Student: The target is a type II toxin-antitoxin system RelE/ParE family toxin from a Deltaproteobacteria bacterium.

Target sequence: MKITLTEAFQRDAKTLAAPEQAALLEVLLKIPASLKDLHRHQGLGLRKIHASGVFEARVGLGLRIVFGYRENEIFLHRVGTHEDVRRYLKSL

Starting nanobody sequence: QVQLQESGGGLVQPGGSLRLSCAASGTSIKYSALGWYRQAPGKERELVASIKLGNKLKYAESVEGRFTISRDNVKNTLYLQMNSLKPEDTAMYYCRDILFGSWGQGTQVTVSS

A model of the two together, with the target as the first chain:
């Protein structure tokens, strides 16, 4: 499983407080397994939001992560508040 | 696995036209966000035209009105129709699947007298 971090995602992650960065790391470690068994995505709120292979998941209580998933590749787009993610998705 | 292959570049005189093609394999482009980028010698790669997820088109100001991006979902191919070409359009042109960061190898467009 290859995971690519975009520059935008890295900038988003750097703005997070230390507890949020820890939560992000935990979610990133869980996403590959959860993608292979979507019935076990409870707690992450993992869902496919576009036929193109765009997904979102929860990060802690107040954050969302947006990424692309196709075959053996994960492409991290953004992490932010629900409003940040909603705004980003409209821009796609 | 996913492959993007550009074609249609070449040498053309100012005012001429070219149509670039980007054949995709290993995935369907029907739902993807797609773009054409270009890189002139000594410059950074820049967006020329894109098709967003909502099928809205975006063009760089320098090519608007002259270039047209389109997609053929049956042939799984992205196109760039370039009209009224200028010497400043000379560059290597790349297609890209924006959502996954995939790039083609590029096709050279040279506009010269």
């Amino acid at each position: 499983m290859k995971i690519t971090l975009t520059e935008a995602f890295q900038r988003d992650a750097k703005t997070l407080a230390a507890p949020e960065q820890a939560a992000l790391l935990e979610v990133l470690l869980k996403i590959p397994a959860s993608l292979k068994d979507l019935h076990r995505h409870q707690g992450l709120g993992l869902r496919k939001i576009h036929a193109s292979g765009v997904f979102e998941a929860r990060v802690g209580l107040g954050l969302r992560i947006v990424f692309g998933y196709r075959e053996n590749e994960i492409f991290l787009h953004r992490v932010g508040t629900h409003e940040d993610v909603r705004r980003y998705l409209k821009s796609l | 696995q996913v492959q993007l292959q550009e074609s249609g570049g070449g040498l053309v005189q100012p005012g001429g036209s070219l149509r670039l093609s980007c054949a995709a394999s290993g995935t369907s482009i029907k739902y993807s966000a797609l773009g054409w980028y270009r890189q002139a010698p000594g410059k950074e790669r820049e967006l020329v035209a894109s098709i967003k997820l909502g099928n809205k088109l975006k063009y760089a100001e320098s090519v608007e009105g002259r270039f047209t991006i389109s997609r053929d979902n049956v042939k799984n191919t992205l196109y760039l129709q370039m009209n009224s070409l200028k010497p400043e359009d000379t560059a290597m042109y790349y297609c890209r699947d924006i959502l996954f960061g995939s790039w083609g190898q590029g096709t050279q467009v040279t506009v010269s007298s």

All structures here are computed, and every binding outcome is inferred from them rather than measured.

Numbering sequentially along each chain, in what direction would the binder substitutions Leu53 to Met and Phe100 to Trp move predicted binding?

Tutor: Sharply downward, with no reliable pose. Leu53 in CDR2 rests against target His50 and Leu92, and Phe100 in CDR3 lies on target Gly68, Tyr69 and Arg70. Both replacements are hydrophobic, so shape may be the problem, but either could be responsible.

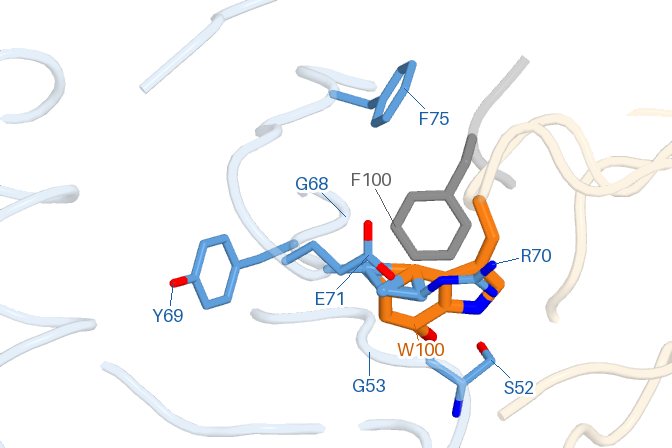
Phe100 to Trp near target Gly68, Tyr69 and Arg70, with the old side chain gray, the new one orange and target residues blue. Here and below, any dashes link polar atoms that lie close in one sampled model; only those that persist from model to model count as bonds in the text.

Student: Do Leu99 to Phe and Phe100 to Tyr improve or worsen predicted binding?

Tutor: They worsen it greatly, leaving no credible complex. Leu99 in CDR3 touches target Val54, His77 and Leu92, and its backbone hydrogen-bonds to His77. A ring there might crowd the site, or the new hydroxyl at 100 might fit poorly.

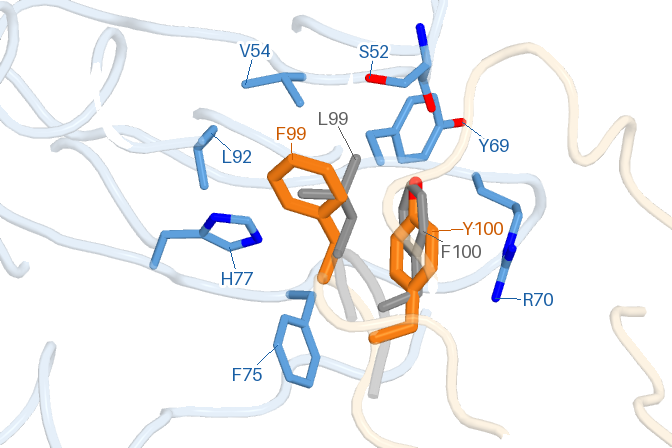
Leu99 to Phe and Phe100 to Tyr, overlaid on the earlier pose near target Val54, Arg70 and His77.

Student: Describe the change in predicted affinity from Leu99 to Thr alone.

Tutor: It falls steeply, and the pose becomes uncertain. Threonine is shorter and more polar, so it probably cannot replace leucine's hydrophobic packing against target Val54 and Leu92.

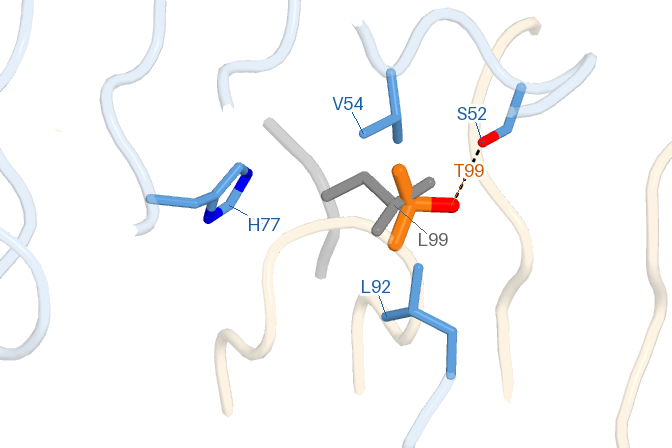
Leu99 to Thr beside target Val54, His77 and Leu92.

Student: Do Tyr31 to Asp, Gly54 to Glu and Lys56 to Arg reduce the modelled hold on the target?

Tutor: No, it becomes firmer, and this variant is now the reference. Asp31 in CDR1 keeps tyrosine's contacts with target Ala51 and Ser52. In CDR2, positions 54 and 56 previously make no lasting contact; now Glu54 grazes target His50, and Arg56 hydrogen-bonds to the backbone of target Lys90 and Leu92. Arginine's long reach and multiple donors suit backbone oxygens, though the gain belongs to the whole set.

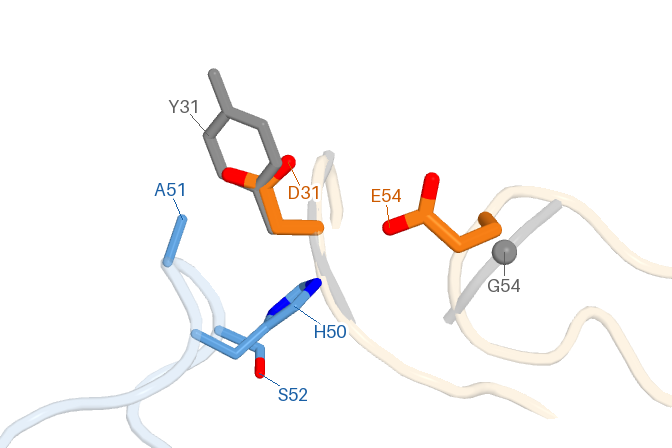
Tyr31 to Asp and Gly54 to Glu beside target His50, Ala51 and Ser52.

Student: Would Ser32 to Leu with Leu99 to Thr be a step backward?

Tutor: Yes, predicted binding worsens greatly, with no dependable pose. Ser32 in CDR1 only brushes target Ser52. Thr99 is damaging by itself, so we learn little about Leu32.

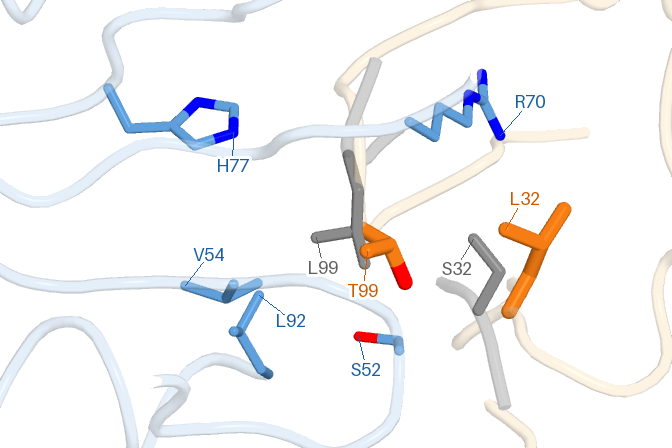
Ser32 to Leu and Leu99 to Thr near target Ser52, Val54 and His77.

Student: With Leu53 to Phe, Leu99 to Ile and Ser102 to Phe, does the binder become less sticky?

Tutor: No, it is predicted to be about equally sticky, so the reference stays. Ile99 preserves leucine's contacts. Phe53 adds target Ser52 and Val54 but loses a backbone hydrogen bond with target Leu92. In CDR3, Phe102 gives up serine's hydrogen bond to target Arg70 and merely skims target Glu73. Arg70 also loses its salt bridge with binder Asp97, while gaining a bond to the backbone of binder Gly26. Gains and losses may cancel.

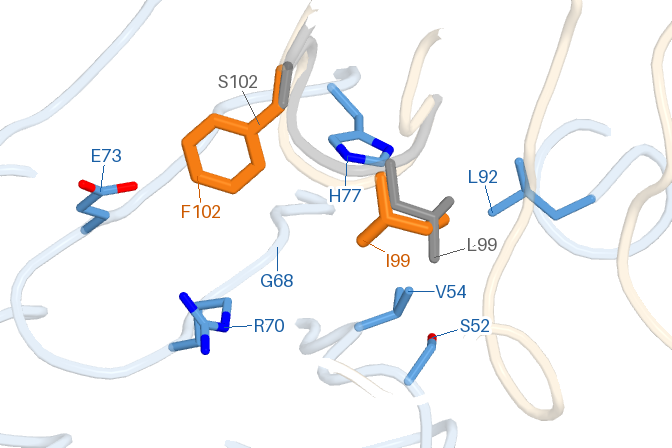
Leu99 to Ile and Ser102 to Phe near target Val54, Arg70, Glu73 and His77.

Student: Which way would Asp31 to Tyr, Arg56 to Leu and Phe100 to Leu move predicted binding?

Tutor: Far downward, without a trustworthy pose. The starting design accommodates Tyr31, so suspicion falls on the others. Leu56 cannot make arginine's side-chain hydrogen bonds, and Leu100 lacks a flat ring to lay against target Gly68 through Arg70.

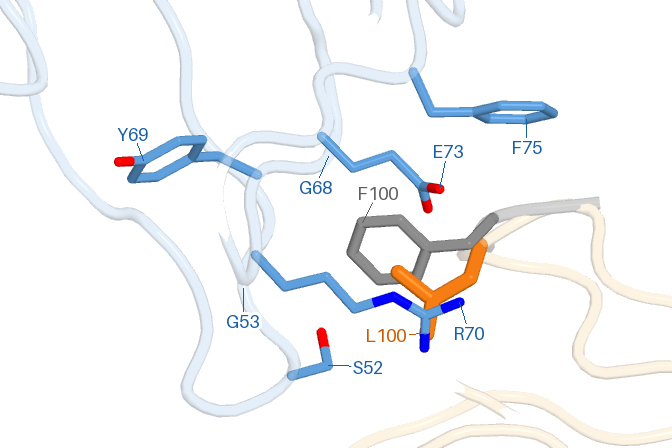
Phe100 to Leu, overlaid on the earlier pose near target Gly68, Tyr69 and Arg70.

Student: Do Asp31 to Tyr and Leu99 to Pro help or hurt?

Tutor: They hurt predicted binding badly, and no clear arrangement emerges. Proline is the likelier cause: it constrains the loop and has no amide hydrogen, at a position whose backbone bonds to target His77.

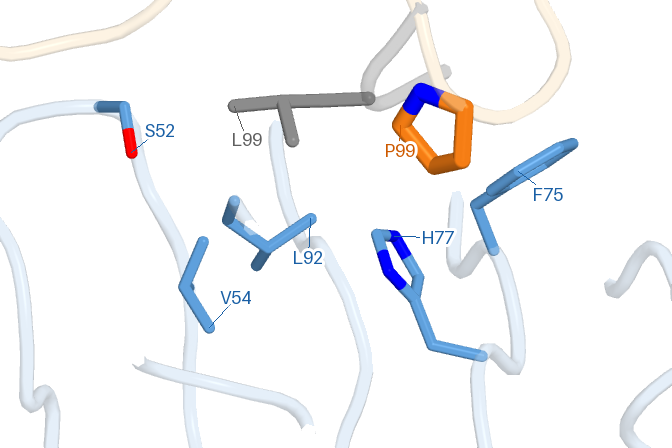
Leu99 to Pro, overlaid on the earlier pose near target Val54, His77 and Leu92.

Student: How does predicted affinity change with Glu54 to Pro and Phe100 to Tyr?

Tutor: It plunges, and the placement becomes unreliable. Glu54 has only slight contact with target His50, but proline could distort CDR2. Tyr100 appears in another large loss, again with a companion that could share the blame.

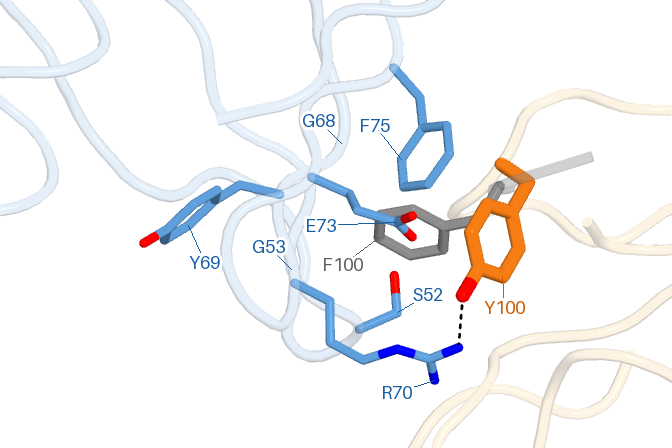
Phe100 to Tyr beside target Gly68, Tyr69, Arg70 and Phe75.

Student: Do Leu53 to Gly, Asp97 to Thr and Ser102 to Arg loosen the hold?

Tutor: Yes, the modelled hold is greatly reduced, with no settled pose. Glycine removes the side chain that meets target His50 and Leu92. Thr97 in CDR3 removes the charge paired with target Arg70, and Arg102 puts a like charge near it. Any of these could contribute.

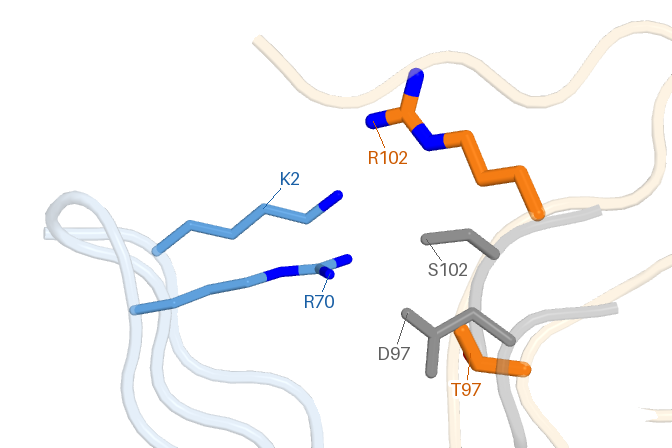
Asp97 to Thr and Ser102 to Arg, overlaid on the earlier pose with target Lys2 and Arg70.

Student: Would Asp31 to Glu, Ser32 to Ile and Leu99 to Pro set the binder back?

Tutor: Yes, predicted binding is far worse and the pose is doubtful. The CDR1 substitutions enlarge side chains near target Ala51 and Ser52, but Pro99 may again disrupt the contact with target His77, masking their effects.

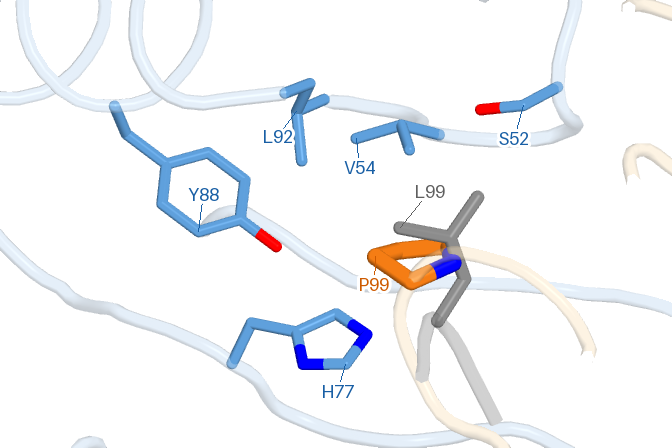
Leu99 to Pro near target Val54, His77 and Leu92.

Student: Is the variant with Asp97 to Pro and Leu99 to Lys less sticky?

Tutor: Yes, much less in the prediction, which finds no convincing complex. Pro97 cannot form the salt bridge with target Arg70, and Lys99 brings a charge to the hydrophobic patch around target Val54. Both are plausible causes.

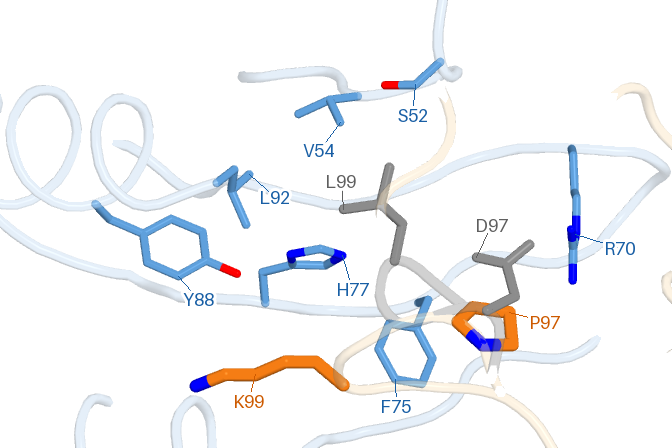
Asp97 to Pro and Leu99 to Lys, overlaid on the earlier pose near target Val54, Arg70 and His77.

Student: In what direction would Ser32 to Ala and Gly101 to Gln move predicted binding?

Tutor: Upward, and both carry forward into the reference. Ala32 loses serine's faint contact with target Ser52. In CDR3, Gly101 grazes target Phe75, whereas Gln101 grazes target Thr6. Binder Phe100 now also rests on Phe75, while binder Leu53 loses its backbone bond with target Leu92. The extra aromatic packing may help, but these contacts do not clearly explain the gain.

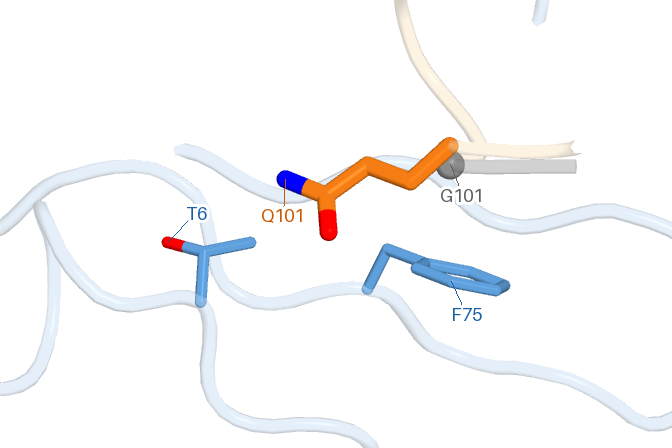
Gly101 to Gln beside target Thr6 and Phe75.

Student: Do Gly26 to Asn, Leu53 to Val and Leu99 to Glu improve or worsen binding?

Tutor: They worsen it severely in the model, leaving the pose unresolved. Gly26 in CDR1 scarcely reaches target Glu71, and valine shortens the side chain facing target His50 and Leu92. Glu99 is a strong suspect, because burying a charge in leucine's place is usually costly.

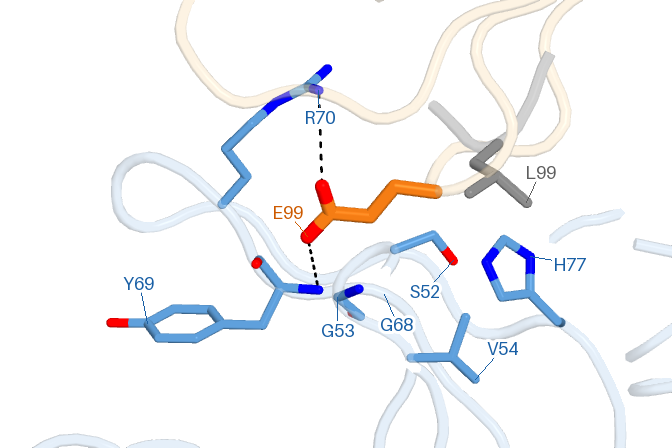
Leu99 to Glu near target Val54, Gly68 and His77.

Student: Describe the change in predicted affinity from Leu53 to Ile.

Tutor: It falls, though the binder stays docked. Both residues touch target His50 and Leu92, so the contacts do not explain the drop. Isoleucine branches closer to the backbone and may fit less comfortably.

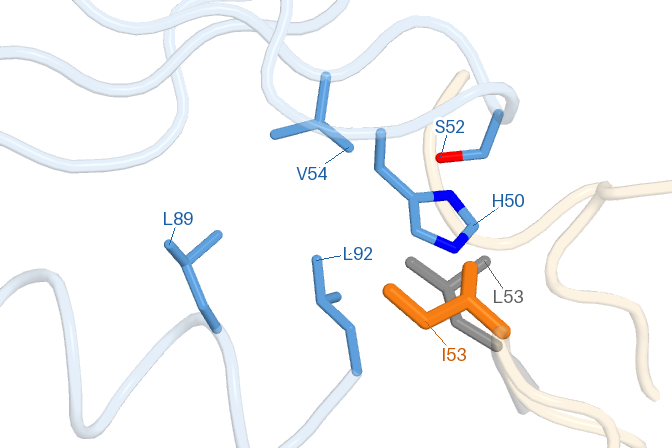
Leu53 to Ile beside target His50 and Leu92.

Student: Does Phe100 to Glu reduce the hold on the target?

Tutor: Yes, the predicted hold weakens drastically, with no reliable docking. Phenylalanine covers target Gly68, Tyr69, Arg70 and Phe75. Glutamate might seem a good partner for Arg70, but this position apparently needs the ring's broad nonpolar face more than a complementary charge.

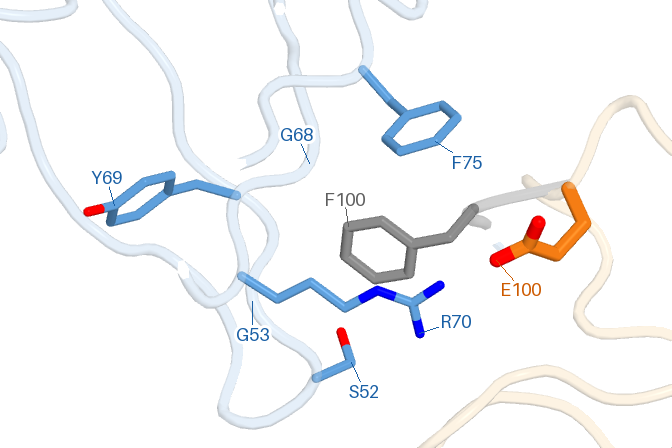
Phe100 to Glu, overlaid on the earlier pose near target Gly68, Tyr69, Arg70 and Phe75.

Student: Would Ala33 to Ile be a step backward?

Tutor: No, a predicted step forward, and it joins the reference. Ala33 in CDR1 makes no consistent contact, whereas isoleucine reaches target Leu92. Binder Leu99 also gains contact with target Gly68. The larger hydrophobic side chain probably fills spare room beside Leu92.

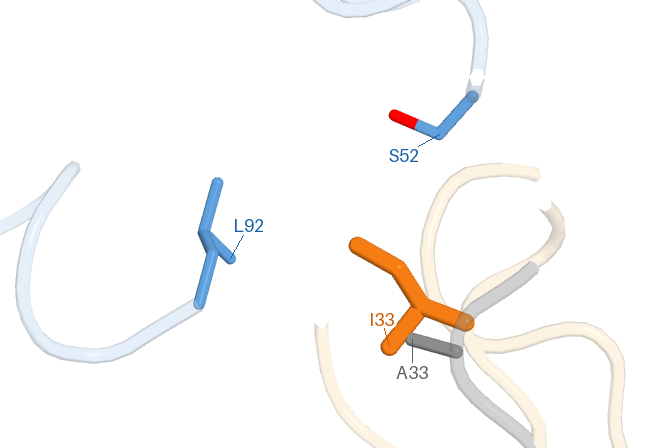
Ala33 to Ile beside target Ser52 and Leu92.

Student: With Asp97 to Ala and Phe100 to Tyr, does the binder become less sticky?

Tutor: Yes, far less by prediction, and its position is uncertain. Alanine cannot pair with target Arg70, and tyrosine adds a hydroxyl to the ring lying against that same residue. Their effects cannot be separated.

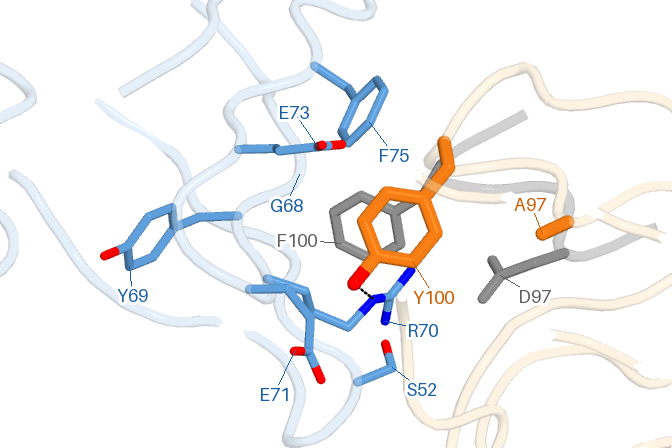
Asp97 to Ala and Phe100 to Tyr near target Tyr69, Arg70 and Phe75.

Student: Which way would Asp31 to Thr, Asp97 to Pro and Leu99 to Tyr move predicted binding?

Tutor: Steeply downward, with no credible pose. Asp31 touches target Ala51, and Asp97 supplies the salt bridge to target Arg70. Leu99 sits among target Gly53, Val54, Gly68 and His77, where tyrosine may be too bulky. No single cause is isolated.

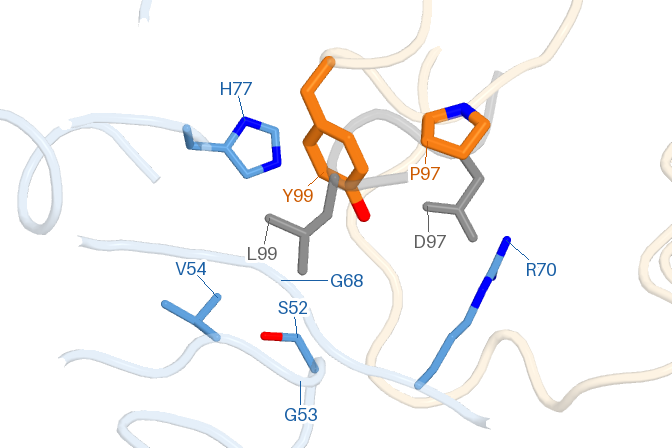
Asp97 to Pro and Leu99 to Tyr, overlaid on the earlier pose near target Val54, Arg70 and His77.

Student: Which design is best overall?

Tutor: The reference carrying Tyr31 to Asp, Ser32 to Ala, Ala33 to Ile, Gly54 to Glu, Lys56 to Arg and Gly101 to Gln. It has a confidently modelled interface and far better predicted binding than the start.

Final sequence: QVQLQESGGGLVQPGGSLRLSCAASGTSIKDAILGWYRQAPGKERELVASIKLENRLKYAESVEGRFTISRDNVKNTLYLQMNSLKPEDTAMYYCRDILFQSWGQGTQVTVSS

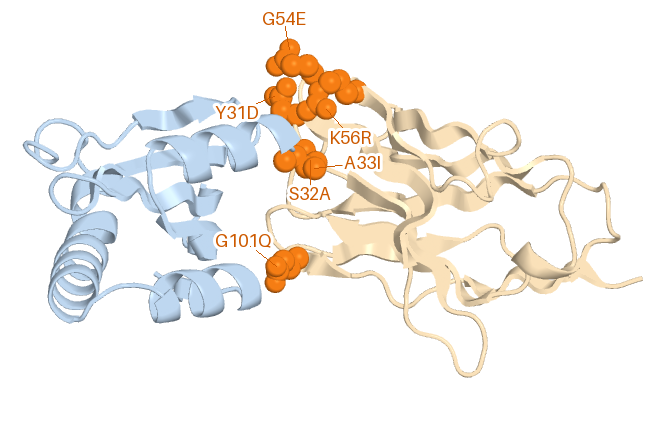
The whole final complex, with the target pale blue, the binder pale orange and side chains that differ from the start as orange spheres.

Student: What does this target want from a binder?

Tutor: The predictions favor a hydrophobic CDR3 anchor on the target's strands. Binder position 99 suits leucine, or possibly isoleucine, against target Val54 and His77, with its backbone bonded to His77. Position 100 suits phenylalanine across target Gly68 through Arg70 and Phe75. Binder Val2, Asp97 and Ser102 surround Arg70, although one variant breaks even without the salt bridge.

Around target Leu92, they favor binder Ile33 and Leu53 for packing. In the final model, binder Lys52 and Arg56 hydrogen-bond to the backbone of target Ser91 and Leu92 respectively, and binder Glu54 bonds to target His50.

They disfavor threonine at 99, glutamate at 100 and isoleucine at 53. Charges, proline or rings at 99, other replacements at 100, and substitutions at 97 also look risky, though those appear only in combinations. The predicted gains come from keeping the anchor intact and changing residues around it that make little contact.